# Varying a minibinder against a DUF7716 domain

A lone tryptophan, set in a loop, is the most distinctive residue of this site on the DUF7716 domain-containing protein from Actinomycetes. The binder is a helical miniprotein of 80 residues. All structures and outcomes here come from computational predictions assessed at the interface, and none is measured.

Target sequence, possibly one domain of the protein: MEMLLGRVLCTAGELPWTHALFAPPDSRFDDESLPVLVWDVDDVADGATDLPSQASVLGYEYVLGIDDVQSIVANARAQRPGATTADLLLAFQHYLARDAFVVWTR

Starting binder: SNARIRELEGQIAEVEVELAPLNKIKTFLRKQAHQAQIKGKDKELAEAEAGKVVIVVPIRPLAERKQELEDELARAKAAQ

Backbone model:
């Protein structure tokens, strides 16, 4: 399923945790309008590609499991109940870079 | 000055070259851990999680260096 990154972050709790986020290679993840793919990471039993044809042509790569995205968003919202999409994007970037949740001063 | 900005951008690019293969390994380990968790494969999950801890060791100083250079670059651009 193709979605914008900001939509994925805002609706993370509604996505299947067994899915993963895929994005174009060398994406910077600083843009909530980045088109991404949310797809079942294990749906490749019969030699088909893991990705829709369009994503396969673009060479989308695994970024992070939806379970981790859900944890990032939940942590950010626990620190800032009114976290904006921009706040969630910063939390996401921090996790990708540091393997740790962002820590915000209230 | 523009010369300092170009120097900083070059230094950041050099750090990114060193980070790229490490980040690819980290992403692979994240994927392996996720797939192992989905399938209930406890030994494979533990191995992938341990690998993620190991790969952070060389990544951390490079990520910190990159951040320092980016902060300095922002200051240099603001001084123009």
């Amino acid at each position: 399923m193709e979605m914008l990154l900001g939509r994925v972050l805002c609706t993370a709790g509604e996505l299947p945790w067994t899915h993963a986020l895929f994005a174009p290679p060398d994406s910077r993840f600083d843009d909530e309008s980045l088109p991404v793919l949310v797809w079942d990471v294990d749906d490749v039993a019969d030699g088909a590609t893991d990705l829709p044809s369009q994503a396969s042509v673009l060479g989308y790569e695994y970024v992070l499991g939806i379970d981790d995205v859900q944890s990032i968003v939940a942590n950010a919202r626990a620190q800032r109940p009114g976290a904006t999409t921009a706040d969630l994007l910063l939390a996401f970037q921090h996790y990708l870079a540091r393997d740790a949740f962002v820590v915000w001063t209230r | 000055s523009n010369a300092r900005i170009r120097e900083l951008e070059g230094q950041i690019a050099e750090v990114e070259v060193e980070l790229a293969p490490l980040n690819k390994i980290k992403t692979f380990l994240r994927k392996q851990a996720h797939q192992a968790q989905i399938k209930g494969k406890d030994k494979e999950l533990a191995e992938a999680e341990a690998g993620k801890v190991v790969i952070v060791v060389p990544i951390r100083p490079l990520a910190e260096r990159k951040q320092e250079l980016e902060d300095e670059l922002a200051r240099a651009k603001a001084a123009q």

At the start, binder helix 1 runs from target L96 and D99, across the strand residue Y62, to W17, T18, V41 and D42. Binder helix 2 rests V56 against target D99. Each round is compared with the incumbent, the best design so far.

## Round 1: Q35I

Against the target, Q35I makes for an essentially unchanged binder in the prediction. On helix 1, Q35 lies against target V41 and hydrogen-bonds to D42. Isoleucine keeps only the V41 contact, which suggests that the hydrogen bond is dispensable. The starting design remains the incumbent.

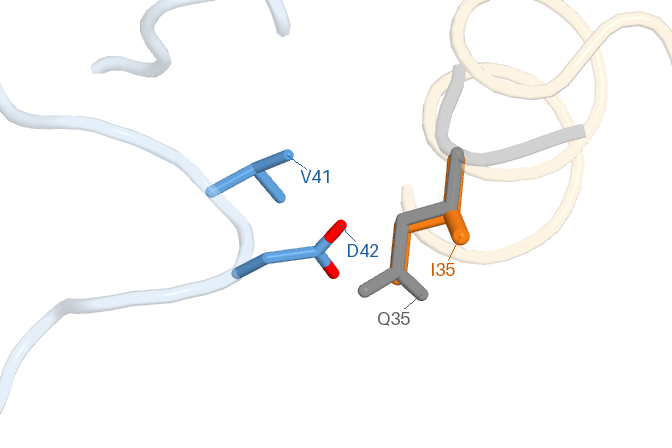
Binder change Q35I, with the old side chain in gray, the new one in orange and target V41 and D42 in blue. Throughout, dashed lines are the polar contacts of just the one model drawn; the description keeps to bonds found in a majority of the models.

## Round 2: H34N and Q37K

The binder with H34N and Q37K is a far stronger predicted hit than the incumbent. On helix 1, H34 hydrogen-bonds to target Y62 and the W17 backbone, and touches T18 and G65. The smaller N34 concentrates on Y62, both bonding to it and lying against it.

A turn along, Q37 leans on target W17, whereas K37 forms a salt bridge with target D67. That charge pair is a plausible source of the gain, but neither change is tested alone. Both are carried forward.

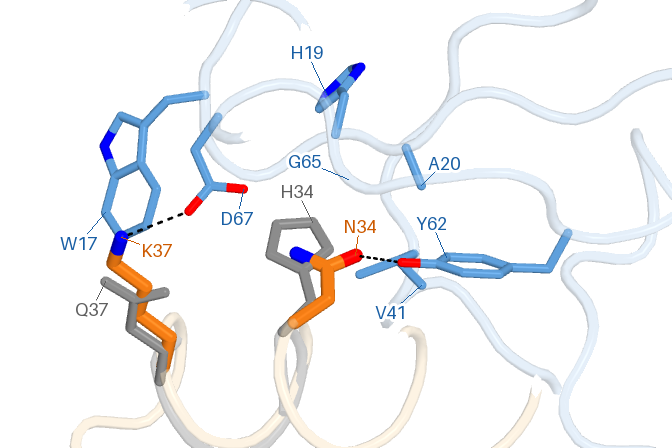
H34N and Q37K among target residues including W17, Y62 and D67.

## Round 3: R30W and N34R

With R30W and N34R, binding to the target drops sharply, per the model. In the incumbent's helix 1, R30 pairs with target D99, touches L96 and bonds to its backbone, while N34 holds target Y62. The variant cannot be placed reliably, so its contacts are unknown. Either bulky replacement could be responsible, and neither is kept.

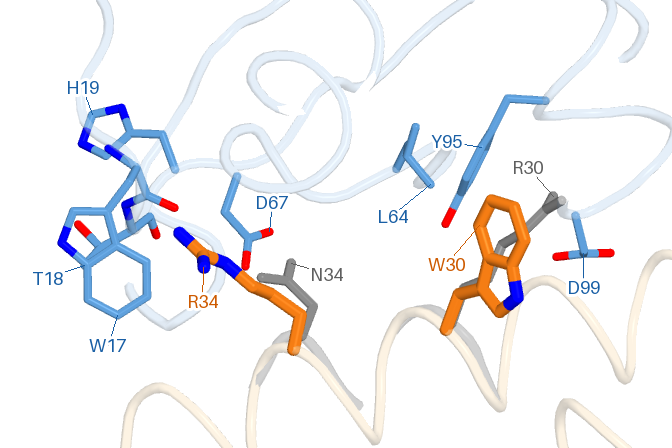
R30W and N34R laid onto the earlier design's pose, near target W17, L64, D67, Y95 and D99.

## Round 4: I38V

I38V appears to have no real effect on predicted binding. I38, on helix 1, sits against target W17 and T18, while the shorter valine meets T18 and V41. Elsewhere, binder R30 and N34 gain contacts as K31 and Q35 lose hydrogen bonds, and these shifts may cancel. The incumbent keeps I38.

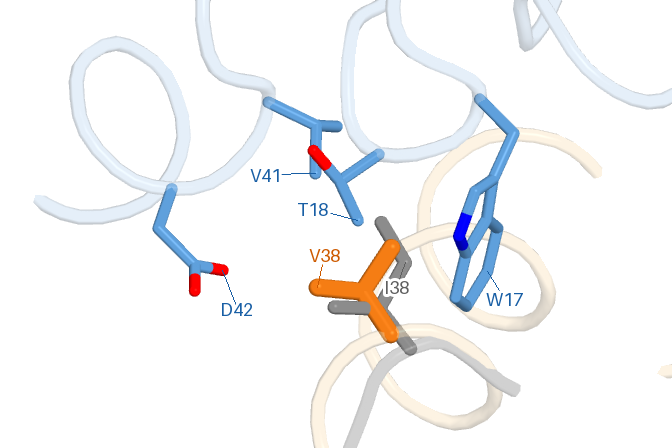
I38V beside target W17, T18, V41 and D42.

## Round 5: K31H

For the K31H variant, computed binding comes out at parity with the incumbent. On helix 1, K31 touches target V41, D50 and Y62 and bonds to the D50 backbone. Histidine retains just the packing against D50 and Y62, which may be enough given small adjustments among its neighbours. K31 stays.

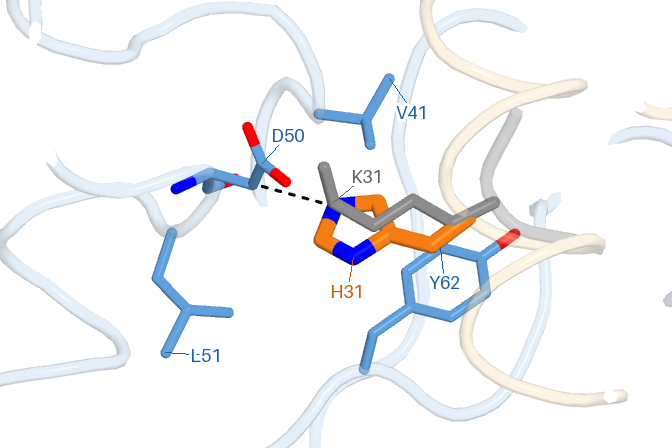
K31H with target V41, D50, L51 and Y62.

## Round 6: R30V

Upon R30V, the complex is predicted to form far less readily. Valine only grazes target Y62 and L64, giving up the arginine's salt bridge to D99 and hydrogen bond to the L96 backbone. Binder K26 also loses its bridge to D99, although K31 gains one with target D50. A short nonpolar side chain seems to lack both the reach and the polar tip this spot needs. R30 is retained.

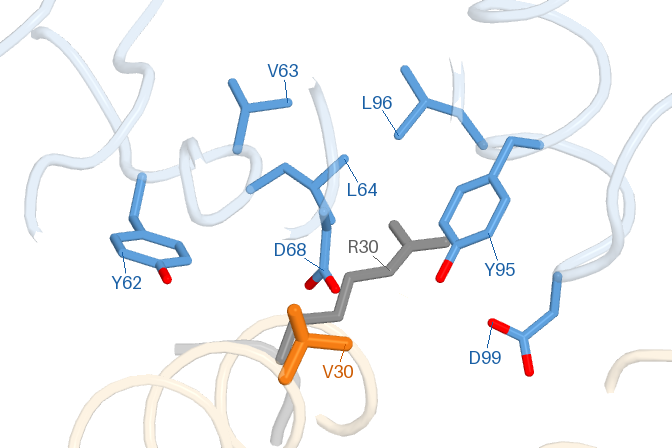
R30V amid target residues including Y62, L64, L96 and D99.

## Round 7: K26R

K26R makes for a worse predicted binder against the target. On helix 1, K26 pairs with target D99 and bonds to the L96 backbone. Arginine preserves both interactions and adds a bond to the A97 backbone, so the contacts do not explain the loss. The change is dropped.

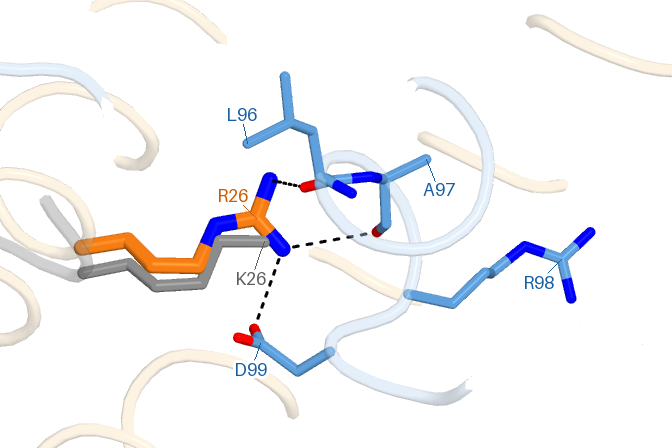
K26R next to target L96, A97, R98 and D99.

## Round 8: E64D

The binder with E64D is modelled as a stronger hit than the incumbent. E64, on helix 2, has no lasting contact with the target, but D64 forms a salt bridge with target R98. Binder R30 also gains a hydrogen bond to the backbone of target Y95. The shorter side chain may place its charge more comfortably than glutamate does, though this need not mean that the bridge itself supplies the gain. E64D joins the incumbent.

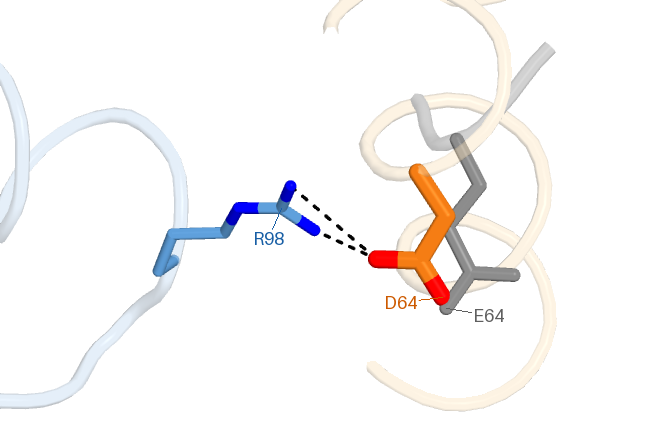
E64D with target R98.

## Round 9: E16W

With E16W, binding to the target falls, per the model. E16, early in helix 1, only brushes target R28, and tryptophan finds no stable partner. Losing a loose attraction between opposite charges could matter, but such sparse contacts leave the cause uncertain. E16 stays.

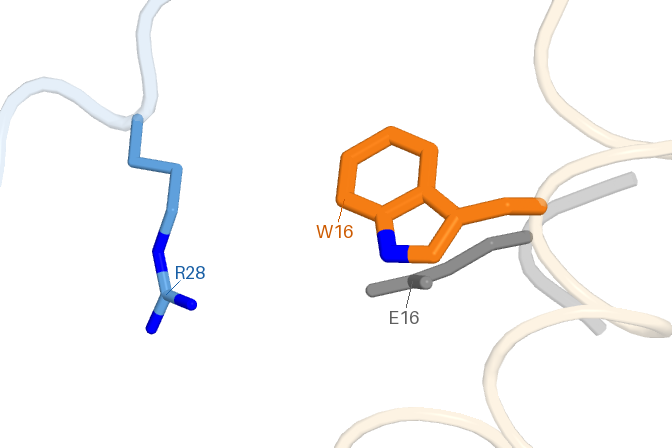
E16W with target R28.

## Round 10: K39N

K39N appears to impair predicted binding severely. K39, on helix 1, forms a salt bridge with target D42, whereas the shorter, neutral asparagine makes no consistent contact. Binder K31 also loses its bond to the target D50 backbone, and N34 its packing against Y62. The cost may therefore reflect a wider loosening of the helix in this design. The incumbent stands.

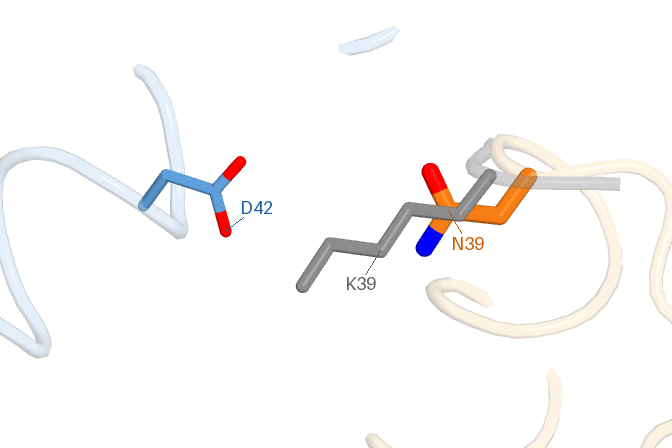
K39N with target D42.

## Round 11: K26L

Computed binding for the K26L variant shows a gain over the incumbent. Leucine gives up the lysine's salt bridge to target D99 and its bond to the L96 backbone, and only skims those residues. On binder helix 2, however, K52 now pairs with D99 and R60 bonds to the backbone of target R98.

One reading, consistent with K26R, is that a positive side chain at position 26 competes with helix 2 for this part of the target. K26L is carried forward.

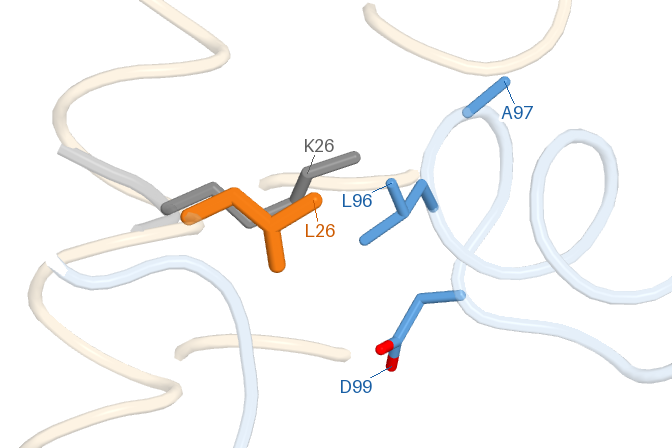
K26L beside target L96, A97 and D99.

## Round 12: D64Q

Upon D64Q, the modelled complex forms about as readily. The salt bridge to target R98 becomes a hydrogen bond, and binder A63 slips off that arginine. A negative charge at position 64 thus seems unnecessary in the current design. The incumbent keeps D64.

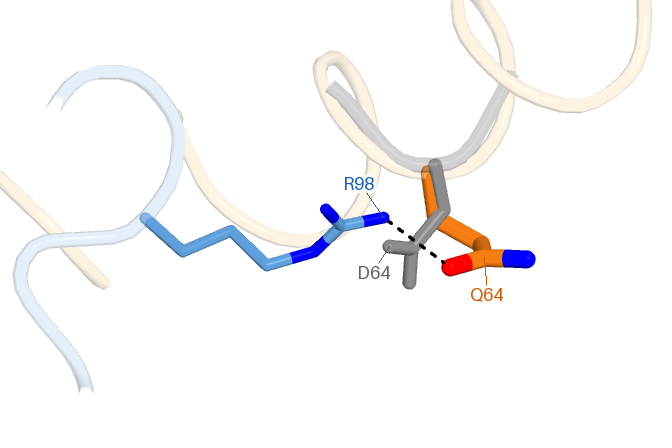
D64Q with target R98.

## Round 13: R30W

R30W alone makes for a far worse binder in the prediction. By now R30 lies against target L64 and L96, bonds to the Y95 and L96 backbones, pairs with D99 and reaches Y62 through its own backbone. With tryptophan, no trustworthy binding arrangement emerges. Like valine, the rigid, uncharged ring presumably cannot reproduce the arginine's polar network, and the damage here needs no help from N34R. R30 stays.

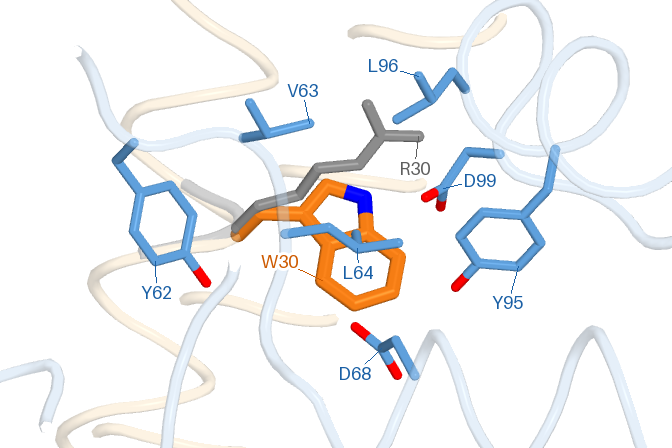
R30W laid onto the earlier design's pose, near target Y62, L64, Y95, L96 and D99.

## Round 14: K39N

When K39N is tried on the present incumbent, binding holds steady, per the model. K39 now makes only glancing contact with target D42, and asparagine hydrogen-bonds to it. In round 10, before K26L, the same change removes a salt bridge and supplies nothing in return, which may explain the different outcomes. The change is not adopted.

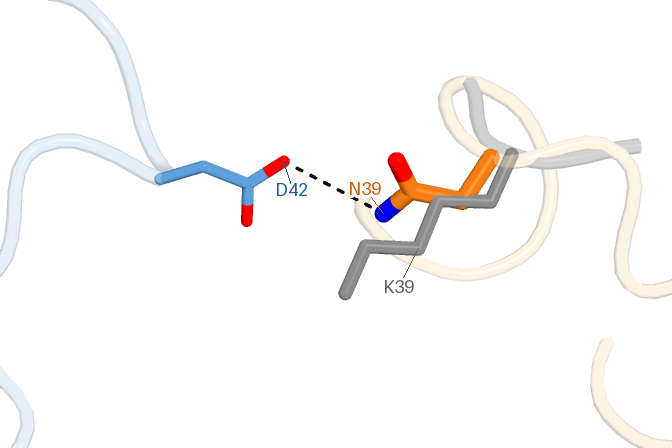
K39N shown beside target D42.

## Round 15: A63E

A63E appears to leave predicted binding where it is. On helix 2, A63 nestles against target A97 and R98. Glutamate keeps the A97 contact and bonds to R98 through its own backbone, but binder R60 loses its hold on R98 and D99. The exchange may be roughly even, and A63 remains.

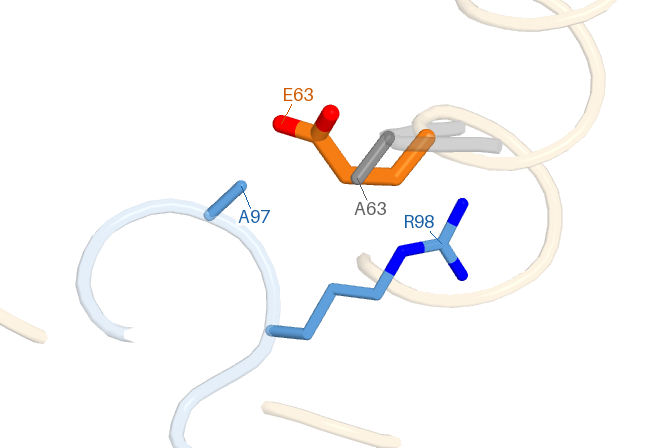
A63E with target A97 and R98.

## Round 16: E70N

For the E70N variant, the predicted result is binding on a par with the incumbent. E70, on helix 2, is at the edge of contact with target R28, and asparagine has no persistent partner. The position looks peripheral, and the incumbent is unchanged.

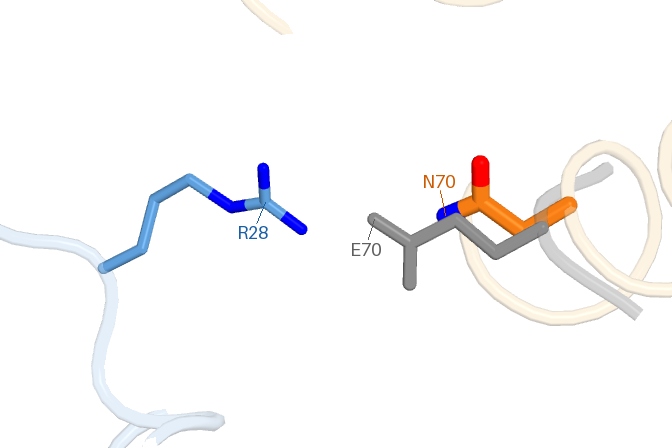
E70N with target R28.

## Round 17: R60A

Upon R60A, the complex is expected to form about as readily. R60 lies along target R98 and bonds to the R98 and D99 backbones, while alanine scarcely reaches R98. Binder V56 and A63 also lose their packing against target D99 and A97, respectively. The contacts do not explain why this costs so little. R60 is kept.

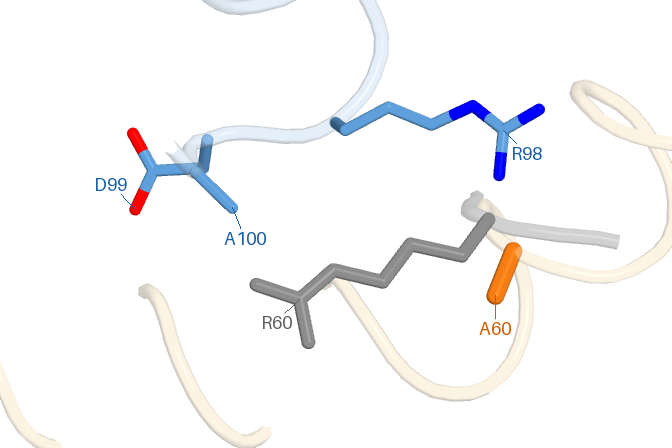
R60A near target R98, D99 and A100.

## Round 18: A63L

Against the target, A63L makes for a binder of much the same predicted strength. Leucine covers target A97 and R98 as alanine does, while binder V56 loses contact with D99 and R60 with R98. The larger side chain may simply displace its neighbours for no net benefit. A63 stays.

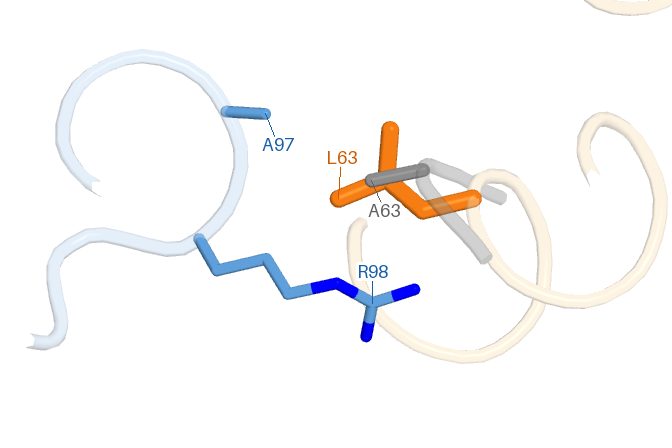
A63L with target A97 and R98.

## Round 19: D64L

The binder with D64L is a comparable hit to the incumbent in the model. Leucine makes only faint contact with target R98, the salt bridge is gone, and binder A63 again leaves that arginine. Together with D64Q, this suggests either that the gain in round 8 comes from removing glutamate or that the bridge matters less once L26 is present. D64 is retained.

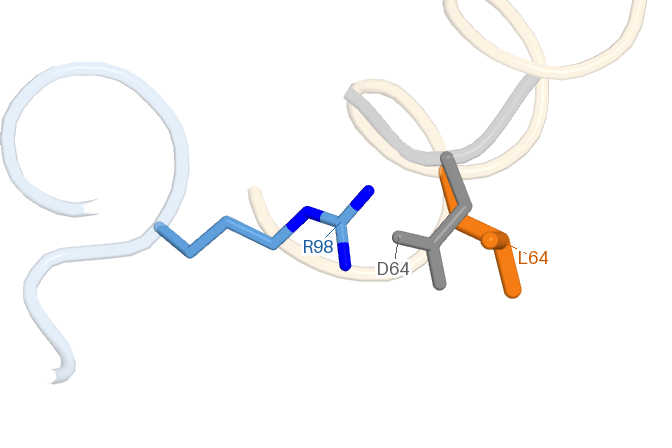
D64L with target R98.

## The best design

The best design is the incumbent from round 11, carrying K26L, H34N, Q37K and E64D. Its predicted binding is far better than that of the start, and its interface is modelled with confidence.

Final binder: SNARIRELEGQIAEVEVELAPLNKILTFLRKQANQAKIKGKDKELAEAEAGKVVIVVPIRPLADRKQELEDELARAKAAQ

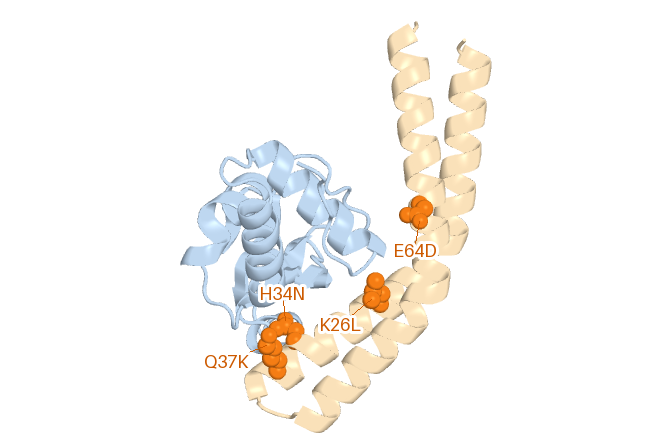
The whole final complex, with the target in pale blue, the binder in pale orange and the side chains that differ from the start as orange spheres.

## What this target wants

The predictions most clearly favor arginine at binder position 30, where a long side chain can lie against target L64 and L96, donate hydrogen bonds to the Y95 and L96 backbones and pair with D99. Further along helix 1, they favor N34 and K37 as a pair, placing a compact polar group at target Y62 and a positive charge at D67. Binder T27, K31, Q35 and I38 supply the surrounding packing on target Y62, V41, W17 and T18, and the last three tolerate the replacements tried.

At binder position 26, leucine is preferred to lysine or arginine, possibly because it leaves target D99 open to binder K52. Helix 2 is more permissive around target R98. Position 60 accepts alanine, position 63 accepts glutamate or leucine, and glutamine or leucine matches aspartate at position 64.

The predictions argue against valine or tryptophan at binder position 30, a positive charge at 26, tryptophan at 16 and, in the one background tested, glutamate at 64. Lysine is the safer choice at 39, since asparagine is tolerated only in the design where the salt bridge to target D42 has already faded.